# Point mutations in a minibinder for phosphocarrier protein HPr

The target is phosphocarrier protein HPr: MKTFQYEITDPIGIHARPAGQLVKTAKAFQSKVMVEYNGKQTEATRLMSVMGMGIRHGSVVTVTVEGPDEEAAAQQLQAFFRETL

The starting minibinder is: SALDEAEEIMLGLLDQFDDAYYAKNAEIKRMEKRIGKREAKRKARKFYEKYLRLLMKLSKKGIAVFVAAGGKDLKKVKRIAKKILKELIKILLA

This is the structural model for those sequences.
């Protein structure tokens, strides 16, 4: 299991465009990807649930990746957050 | 899959919701020279909180519509989701 934290720099948080990109990215992995914020968690592949978390600019989220490709997936997800959010 | 297709439709509609936010937020920021920096910032913050509240409501309604349709009537899910989104955009911009 791999885990990392990320502070959101997008001015409005995880909104429709980056949420859709996150979902597509997470669906490409064979690992389960969980996003946690403010005591709530959901799978990163669940578009409507991710949108409903209320993640805003400056939010610190915890990402947990567990599965056969967890190492590569965690590295690619860290790059995704850095480049997109 | 039918689920993936529903998500693509919802994403396109949600993008319209974000576009409505960006347009109104830009309008509020242009008010700065008329109402001052502090008041413009206060209005923008209140509008952002309204956007987040409505976005969370939209996600709850979207999940509920999918569950109610049994996850299989994609045409019904699309129709109801579009109606809800249009109503929430109207509320956002009111």
């Amino acid at each position: 299991m791999k885990t990392f934290q990320y502070e959101i720099t997008d001015p409005i948080g995880i909104h429709a465009r980056p949420a859709g990109q996150l979902v597509k990215t997470a669906k490409a992995f064979q690992s389960k990807v969980m996003v946690e914020y403010n005591g709530k968690q959901t799978e990163a592949t669940r578009l409507m649930s991710v949108m409903g978390m209320g993640i805003r600019h400056g939010s610190v989220v915890t990402v947990t990746v567990e599965g056969p490709d967890e190492e590569a997936a965690a590295q690619q997800l860290q790059a995704f957050f850095r480049e997109t959010l | 899959s039918a689920l993936d297709e529903a998500e693509e439709i919802m994403l396109g509609l949600l993008d319209q919701f974000d576009d409505a936010y960006y347009a109104k937020n830009a309008e509020i920021k242009r008010m700065e020279k008329r109402i001052g920096k502090r008041e413009a910032k206060r209005k923008a913050r209140k509008f952002y909180e309204k956007y987040l509240r409505l976005l969370m409501k939209l996600s709850k309604k979207g999940i509920a519509v999918f569950v109610a349709a049994g996850g299989k009537d994609l045409k019904k899910v699309k129709r109801i989701a579009k109606k809800i989104l249009k109503e929430l955009i109207k509320i956002l911009l009111a």

All structures and outcomes here are computed predictions, and none has been tested in the laboratory.

Round 1. With D18N in its first helix, the design is expected to be a weaker binder than the start, which remains the running best. The binder's Asp18 rests against the target's His15 and Ala16, hydrogen bonding to the histidine and to the alanine's backbone. Asparagine keeps only the bond to His15, and binder Asp19 loses its salt bridge to target Arg17. A charged carboxylate probably suits this site better than a neutral amide.

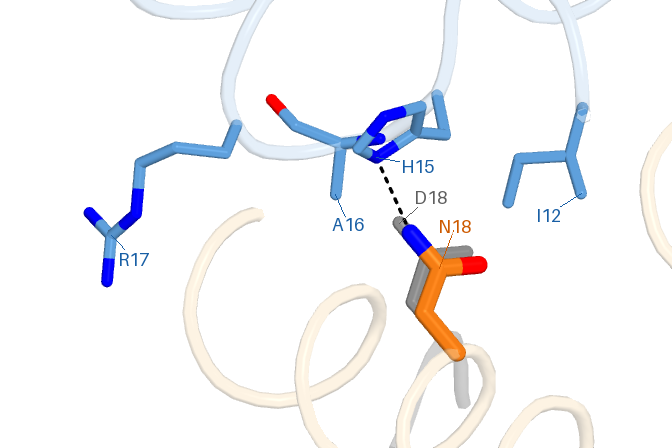
D18N is shown with the old side chain in gray, the new one in orange, and target Ile12, His15, Ala16 and Arg17 in blue. Each close-up shows one of several predicted models, with close polar atoms joined by dashes; only those that persist from model to model count as bonds in the text.

Round 2. E49W, in the second helix, is expected to give a weaker binder and is dropped. Tryptophan lies against target Arg56 where glutamate formed a salt bridge, and binder Tyr22 gains contact with target His15. The bulky ring may fit poorly, but the contacts alone do not settle the cause.

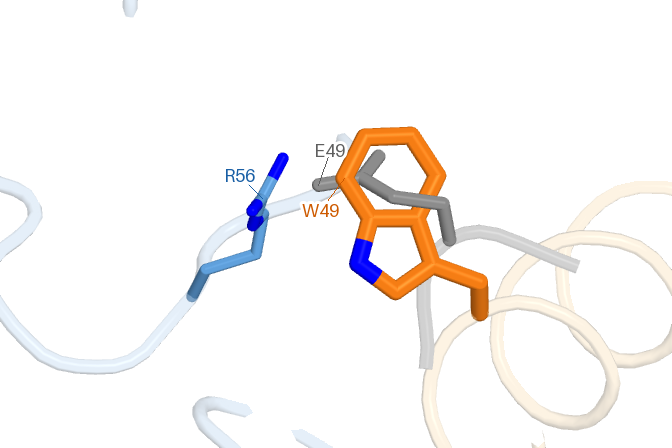
E49W is shown beside target Arg56.

Round 3. L3E, near the beginning of the first helix, leaves expected binding about the same and is not kept. Leucine only grazes target Arg46, and glutamate finds no lasting partner, so there seems to be little at stake.

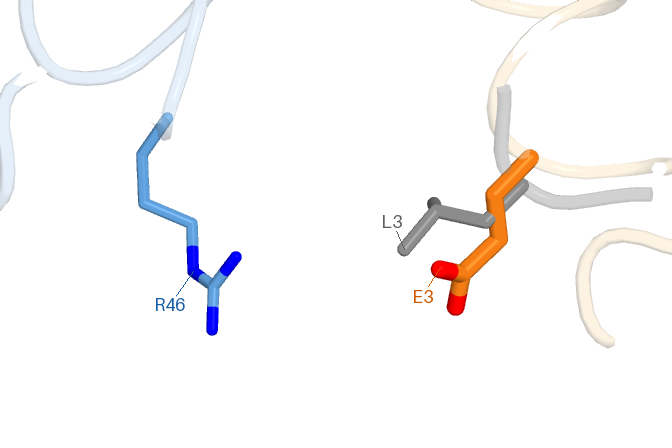
L3E is shown with target Arg46.

Round 4. S59L, in the second helix, is expected to make a weaker binder and is set aside. The binder's Ser59 sits against the target's Met48 and Met51. The leucine variant cannot be placed reliably, so crowding by the longer side chain is only a possible explanation.

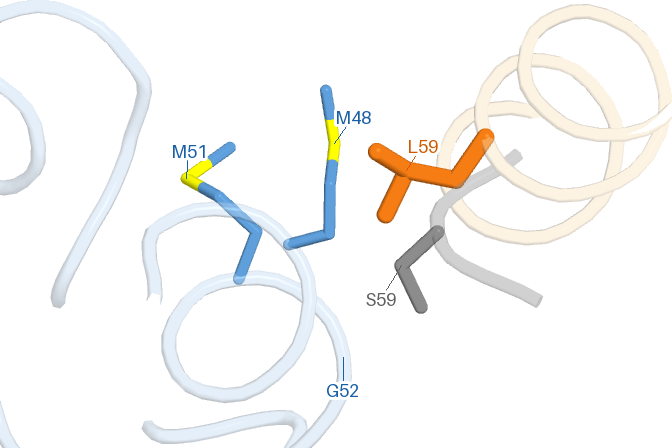
S59L is shown with target Met48, Met51 and Gly52.

Round 5. The L55R variant, altered in the second helix, is expected to be a much stronger binder and becomes the running best. Leucine touches only target Met51. Arginine keeps that contact, lies against target His15, and hydrogen bonds to the backbone of the target's loop residues Ile12 and Ile55. Its long stem can pack much as leucine does, while its tip donates hydrogen bonds to carbonyl oxygens. This apparently outweighs losses elsewhere, including the salt bridges from binder Asp4 and Asp19 to target Lys27 and Arg17, respectively.

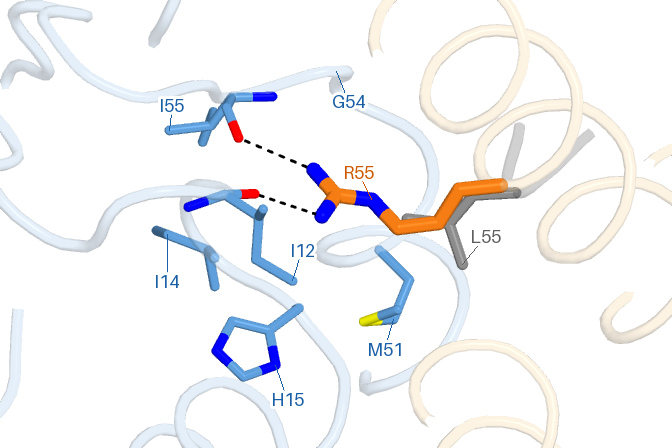
L55R is shown among target Ile12, His15, Met51 and Ile55.

Round 6. R53K, also in the second helix, is expected to make the binder neither stronger nor weaker, and Arg53 stays. Neither side chain holds a contact with the target, and the charge is conserved.

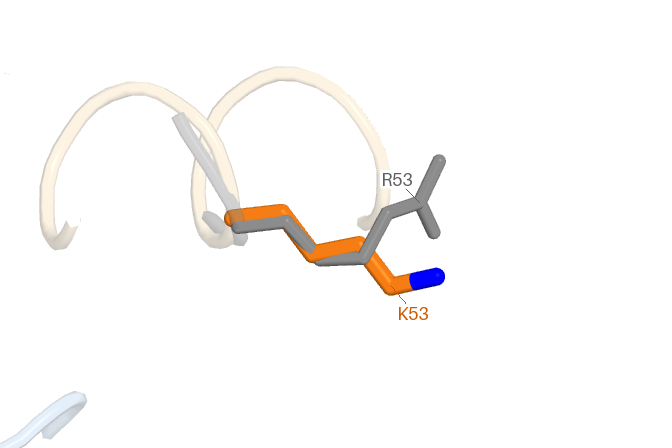
R53K is shown with no target residue near enough to draw.

Round 7. A much stronger binder is expected from A6F, in the first helix, and the mutation joins L55R in the running best. Alanine makes no consistent contact, whereas phenylalanine reaches target Met48. Aromatic rings pair well with methionine, and covering this nonpolar side chain is a likely source of the gain. Nearby contacts shift as well: binder Asp4 forms salt bridges with target Lys27 and Arg46, while binder Glu7 gives up its bridge to Lys27.

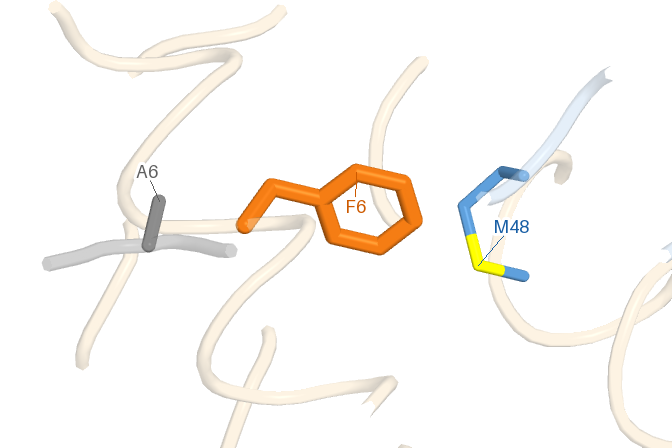
A6F is shown next to target Met48.

Round 8. With S59V, the design is expected to be a stronger binder, and the running best now carries A6F, L55R and S59V. In this background serine only brushes the target's Met48 and Met51. Valine settles against both, although binder Leu14 loses touch with Met48. Taken with the leucine of round 4, this suggests a space suited to a compact nonpolar group, though the two mutations are made in different backgrounds.

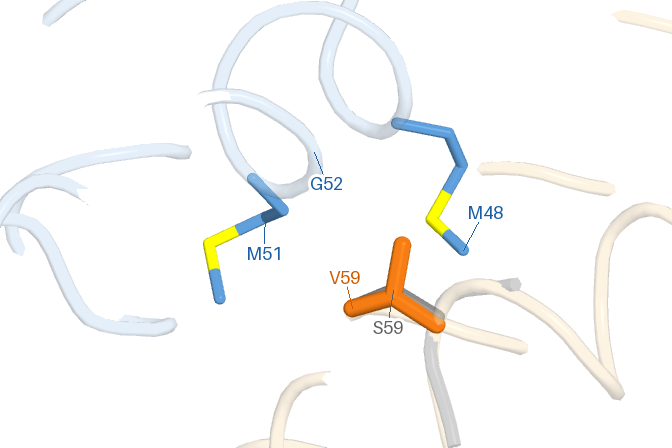
S59V is shown with target Met48, Met51 and Gly52.

Round 9. E7F, in the first helix, is expected to yield a much weaker binder and is rejected. The binder's Glu7 lies against target Arg46 and Leu47, forms a salt bridge with the arginine, and hydrogen bonds to the backbone of target Leu47 and Met48. Phenylalanine touches Leu47 and Met48 but makes none of these polar bonds. Backbone NH groups at the start of a helix need acceptors, and the ring probably covers them without satisfying them.

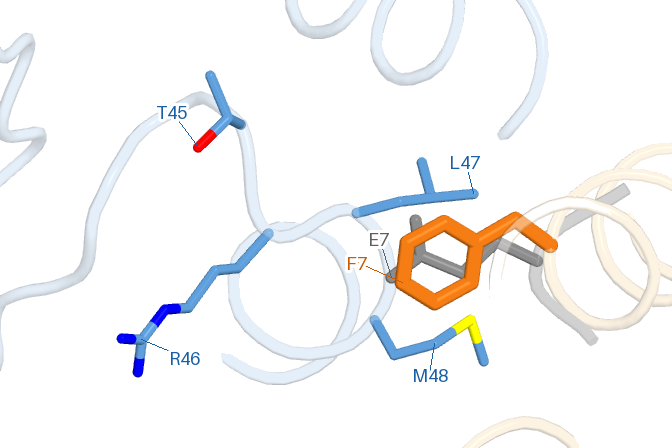
E7F is shown with target Thr45, Arg46, Leu47 and Met48.

Round 10. The F6Y variant is expected to bind about as well as the running best, which keeps Phe6. Either ring rests on target Met48, and the added hydroxyl finds no target partner. Despite small shifts elsewhere, the shared ring seems to be what counts.

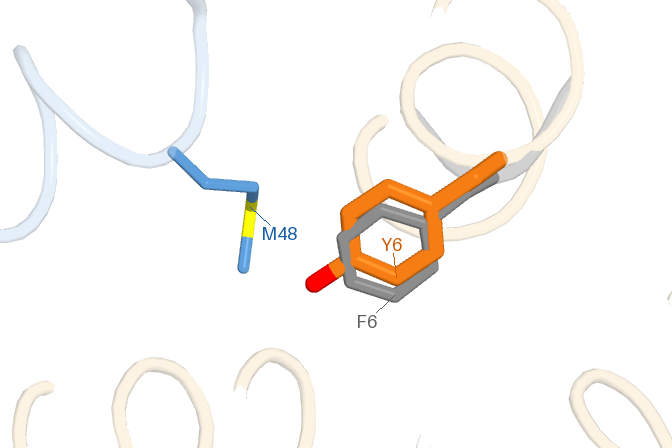
F6Y is shown beside target Met48.

Round 11. D18W is expected to make the design a much weaker binder, so Asp18 stays. Tryptophan still touches target His15 but loses the hydrogen bonds to it and to the backbone of target Ala16. The binder's Tyr22 and Tyr51 also lose contact with target Ile12, suggesting that the large ring disturbs its neighbours as well as removing an acceptor.

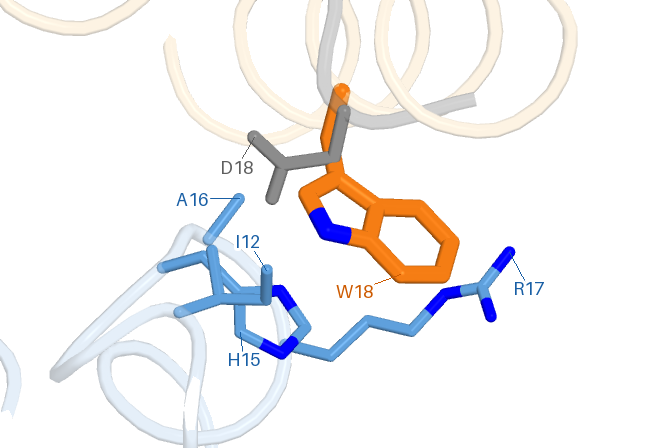
D18W is shown with target Ile12, His15, Ala16 and Arg17.

Round 12. Expected binding is essentially unchanged by R45K, in the second helix, and the mutation is not adopted. The binder's Arg45 sits near the similarly charged target Arg56, while lysine has no persistent contact. Any repulsion between the arginines appears to cost little.

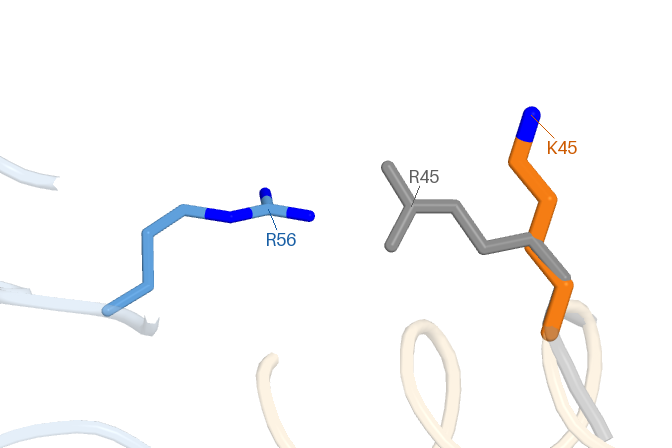
R45K is shown near target Arg56.

Round 13. L11H, in the first helix, is expected to give a binder of similar strength, and Leu11 is retained. Leucine fits against target Ala16, Gly20 and Leu47. Histidine loses the Gly20 contact but keeps the others and adds a hydrogen bond to the Ala16 backbone, in what looks like an even trade.

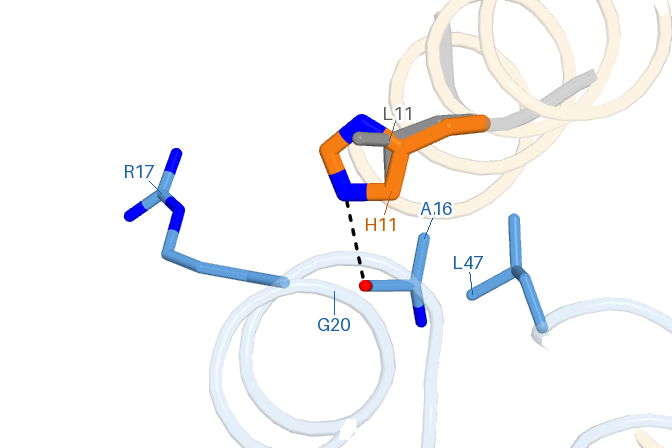
L11H is shown among target Ala16, Arg17, Gly20 and Leu47.

Round 14. No real change in binding is expected from K41R, in the second helix, so the running best stands. Both residues are positively charged, and neither engages the target in a sustained way.

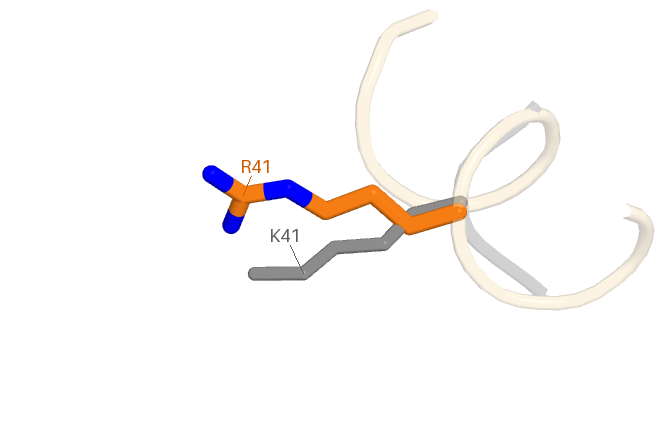
K41R is shown with no target residue within drawing range.

Round 15. The D18I variant is expected to be a much weaker binder and is discarded. Isoleucine touches target Ile12 and His15 but cannot make aspartate's hydrogen bonds. Further along the helix, binder Phe6 loses target Met48, and binder Glu7 loses its bonds to the target backbone. Asparagine, tryptophan and isoleucine all forfeit the bond to the backbone of target Ala16, which points to that bond as an important anchor.

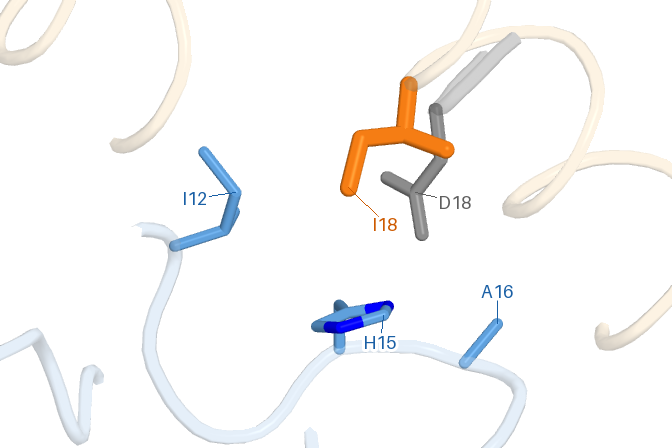
D18I is shown with target Ile12, His15 and Ala16.

Round 16. A much weaker binder is expected from R55Y, which is not carried forward. Tyrosine preserves the packing against target His15 and Met51 but loses arginine's hydrogen bonds to the backbone of target Ile12 and Ile55. New contacts from binder Asp18 and Tyr22 to target Arg17 apparently do not compensate, so filling the space seems insufficient.

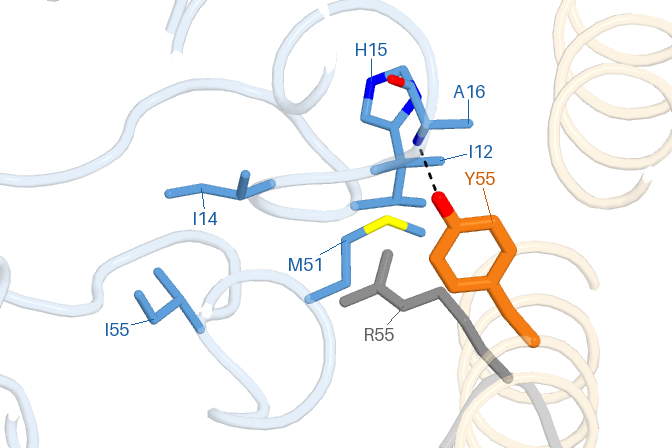
R55Y is shown among target Ile12, His15, Met51 and Ile55.

Round 17. With R55E, the design is expected to be a much weaker binder, and Arg55 remains. Glutamate retains only the contact with target Met51. It cannot donate hydrogen bonds to the loop carbonyls and may be repelled by them. Leucine, tyrosine and glutamate all miss these bonds, which supports the idea that they underlie arginine's advantage.

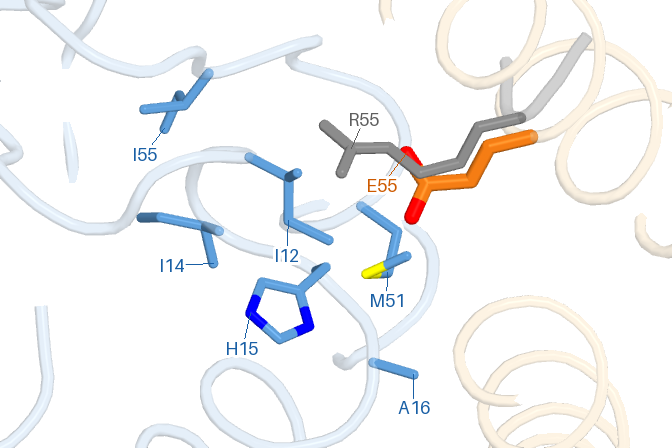
R55E is shown among target Ile12, His15, Met51 and Ile55.

Round 18. E49Y is expected to leave the binder about as strong as before and is not kept. The salt bridge to target Arg56 gives way to a glancing contact. The bridge thus appears dispensable in this background, and its loss alone is a doubtful explanation for the tryptophan result in round 2.

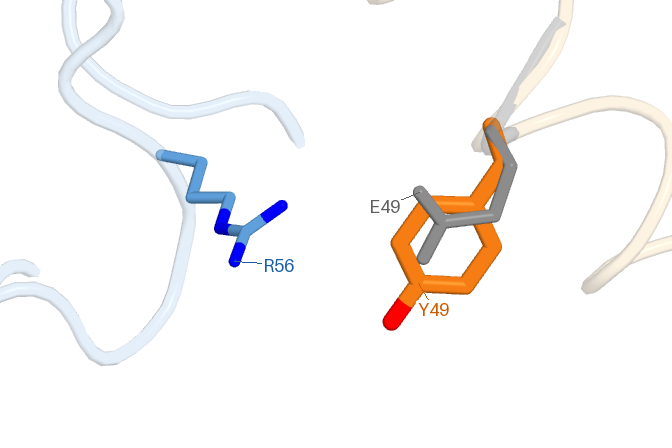
E49Y is shown beside target Arg56.

The best design overall carries A6F, L55R and S59V, has a confidently predicted interface, and is expected to be a much stronger binder than the start: SALDEFEEIMLGLLDQFDDAYYAKNAEIKRMEKRIGKREAKRKARKFYEKYLRLRMKLVKKGIAVFVAAGGKDLKKVKRIAKKILKELIKILLA

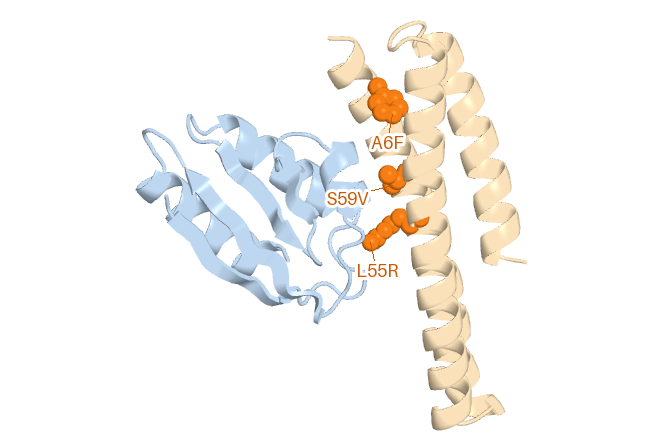
The whole final complex is shown with the target in pale blue, the binder in pale orange, and the side chains from A6F, L55R and S59V as orange spheres.

Against HPr, the predictions favor side chains that satisfy the target's exposed backbone. The binder's Asp18 bonds to target His15 and the Ala16 backbone, and its Glu7 bonds to the backbone of target Leu47 and Met48 while pairing with target Arg46. Both positions do best with a carboxylate. Binder position 55 does best with arginine, a long donor that reaches the backbone of target Ile12 and Ile55.

The predictions also favor nonpolar cover for the target's methionines, with an aromatic ring at binder position 6 against Met48 and a compact valine at binder position 59 against Met48 and Met51. The binder's Met10, Leu14 and Ile63 complete this patch, and its Tyr21, Tyr22, Tyr48 and Tyr51 gather around target Ile12, though no mutation tests their contributions. Binder positions 3, 11, 41, 45 and 53 tolerate the replacements tried.

The changes to avoid, on these predictions, include leucine at binder position 59 and tryptophan at 49. The largest expected losses come from reversing the charge at binder position 55, or from trading the hydrogen bonds at 7, 18 or 55 for aromatic or nonpolar bulk, even when the new side chain still touches the target.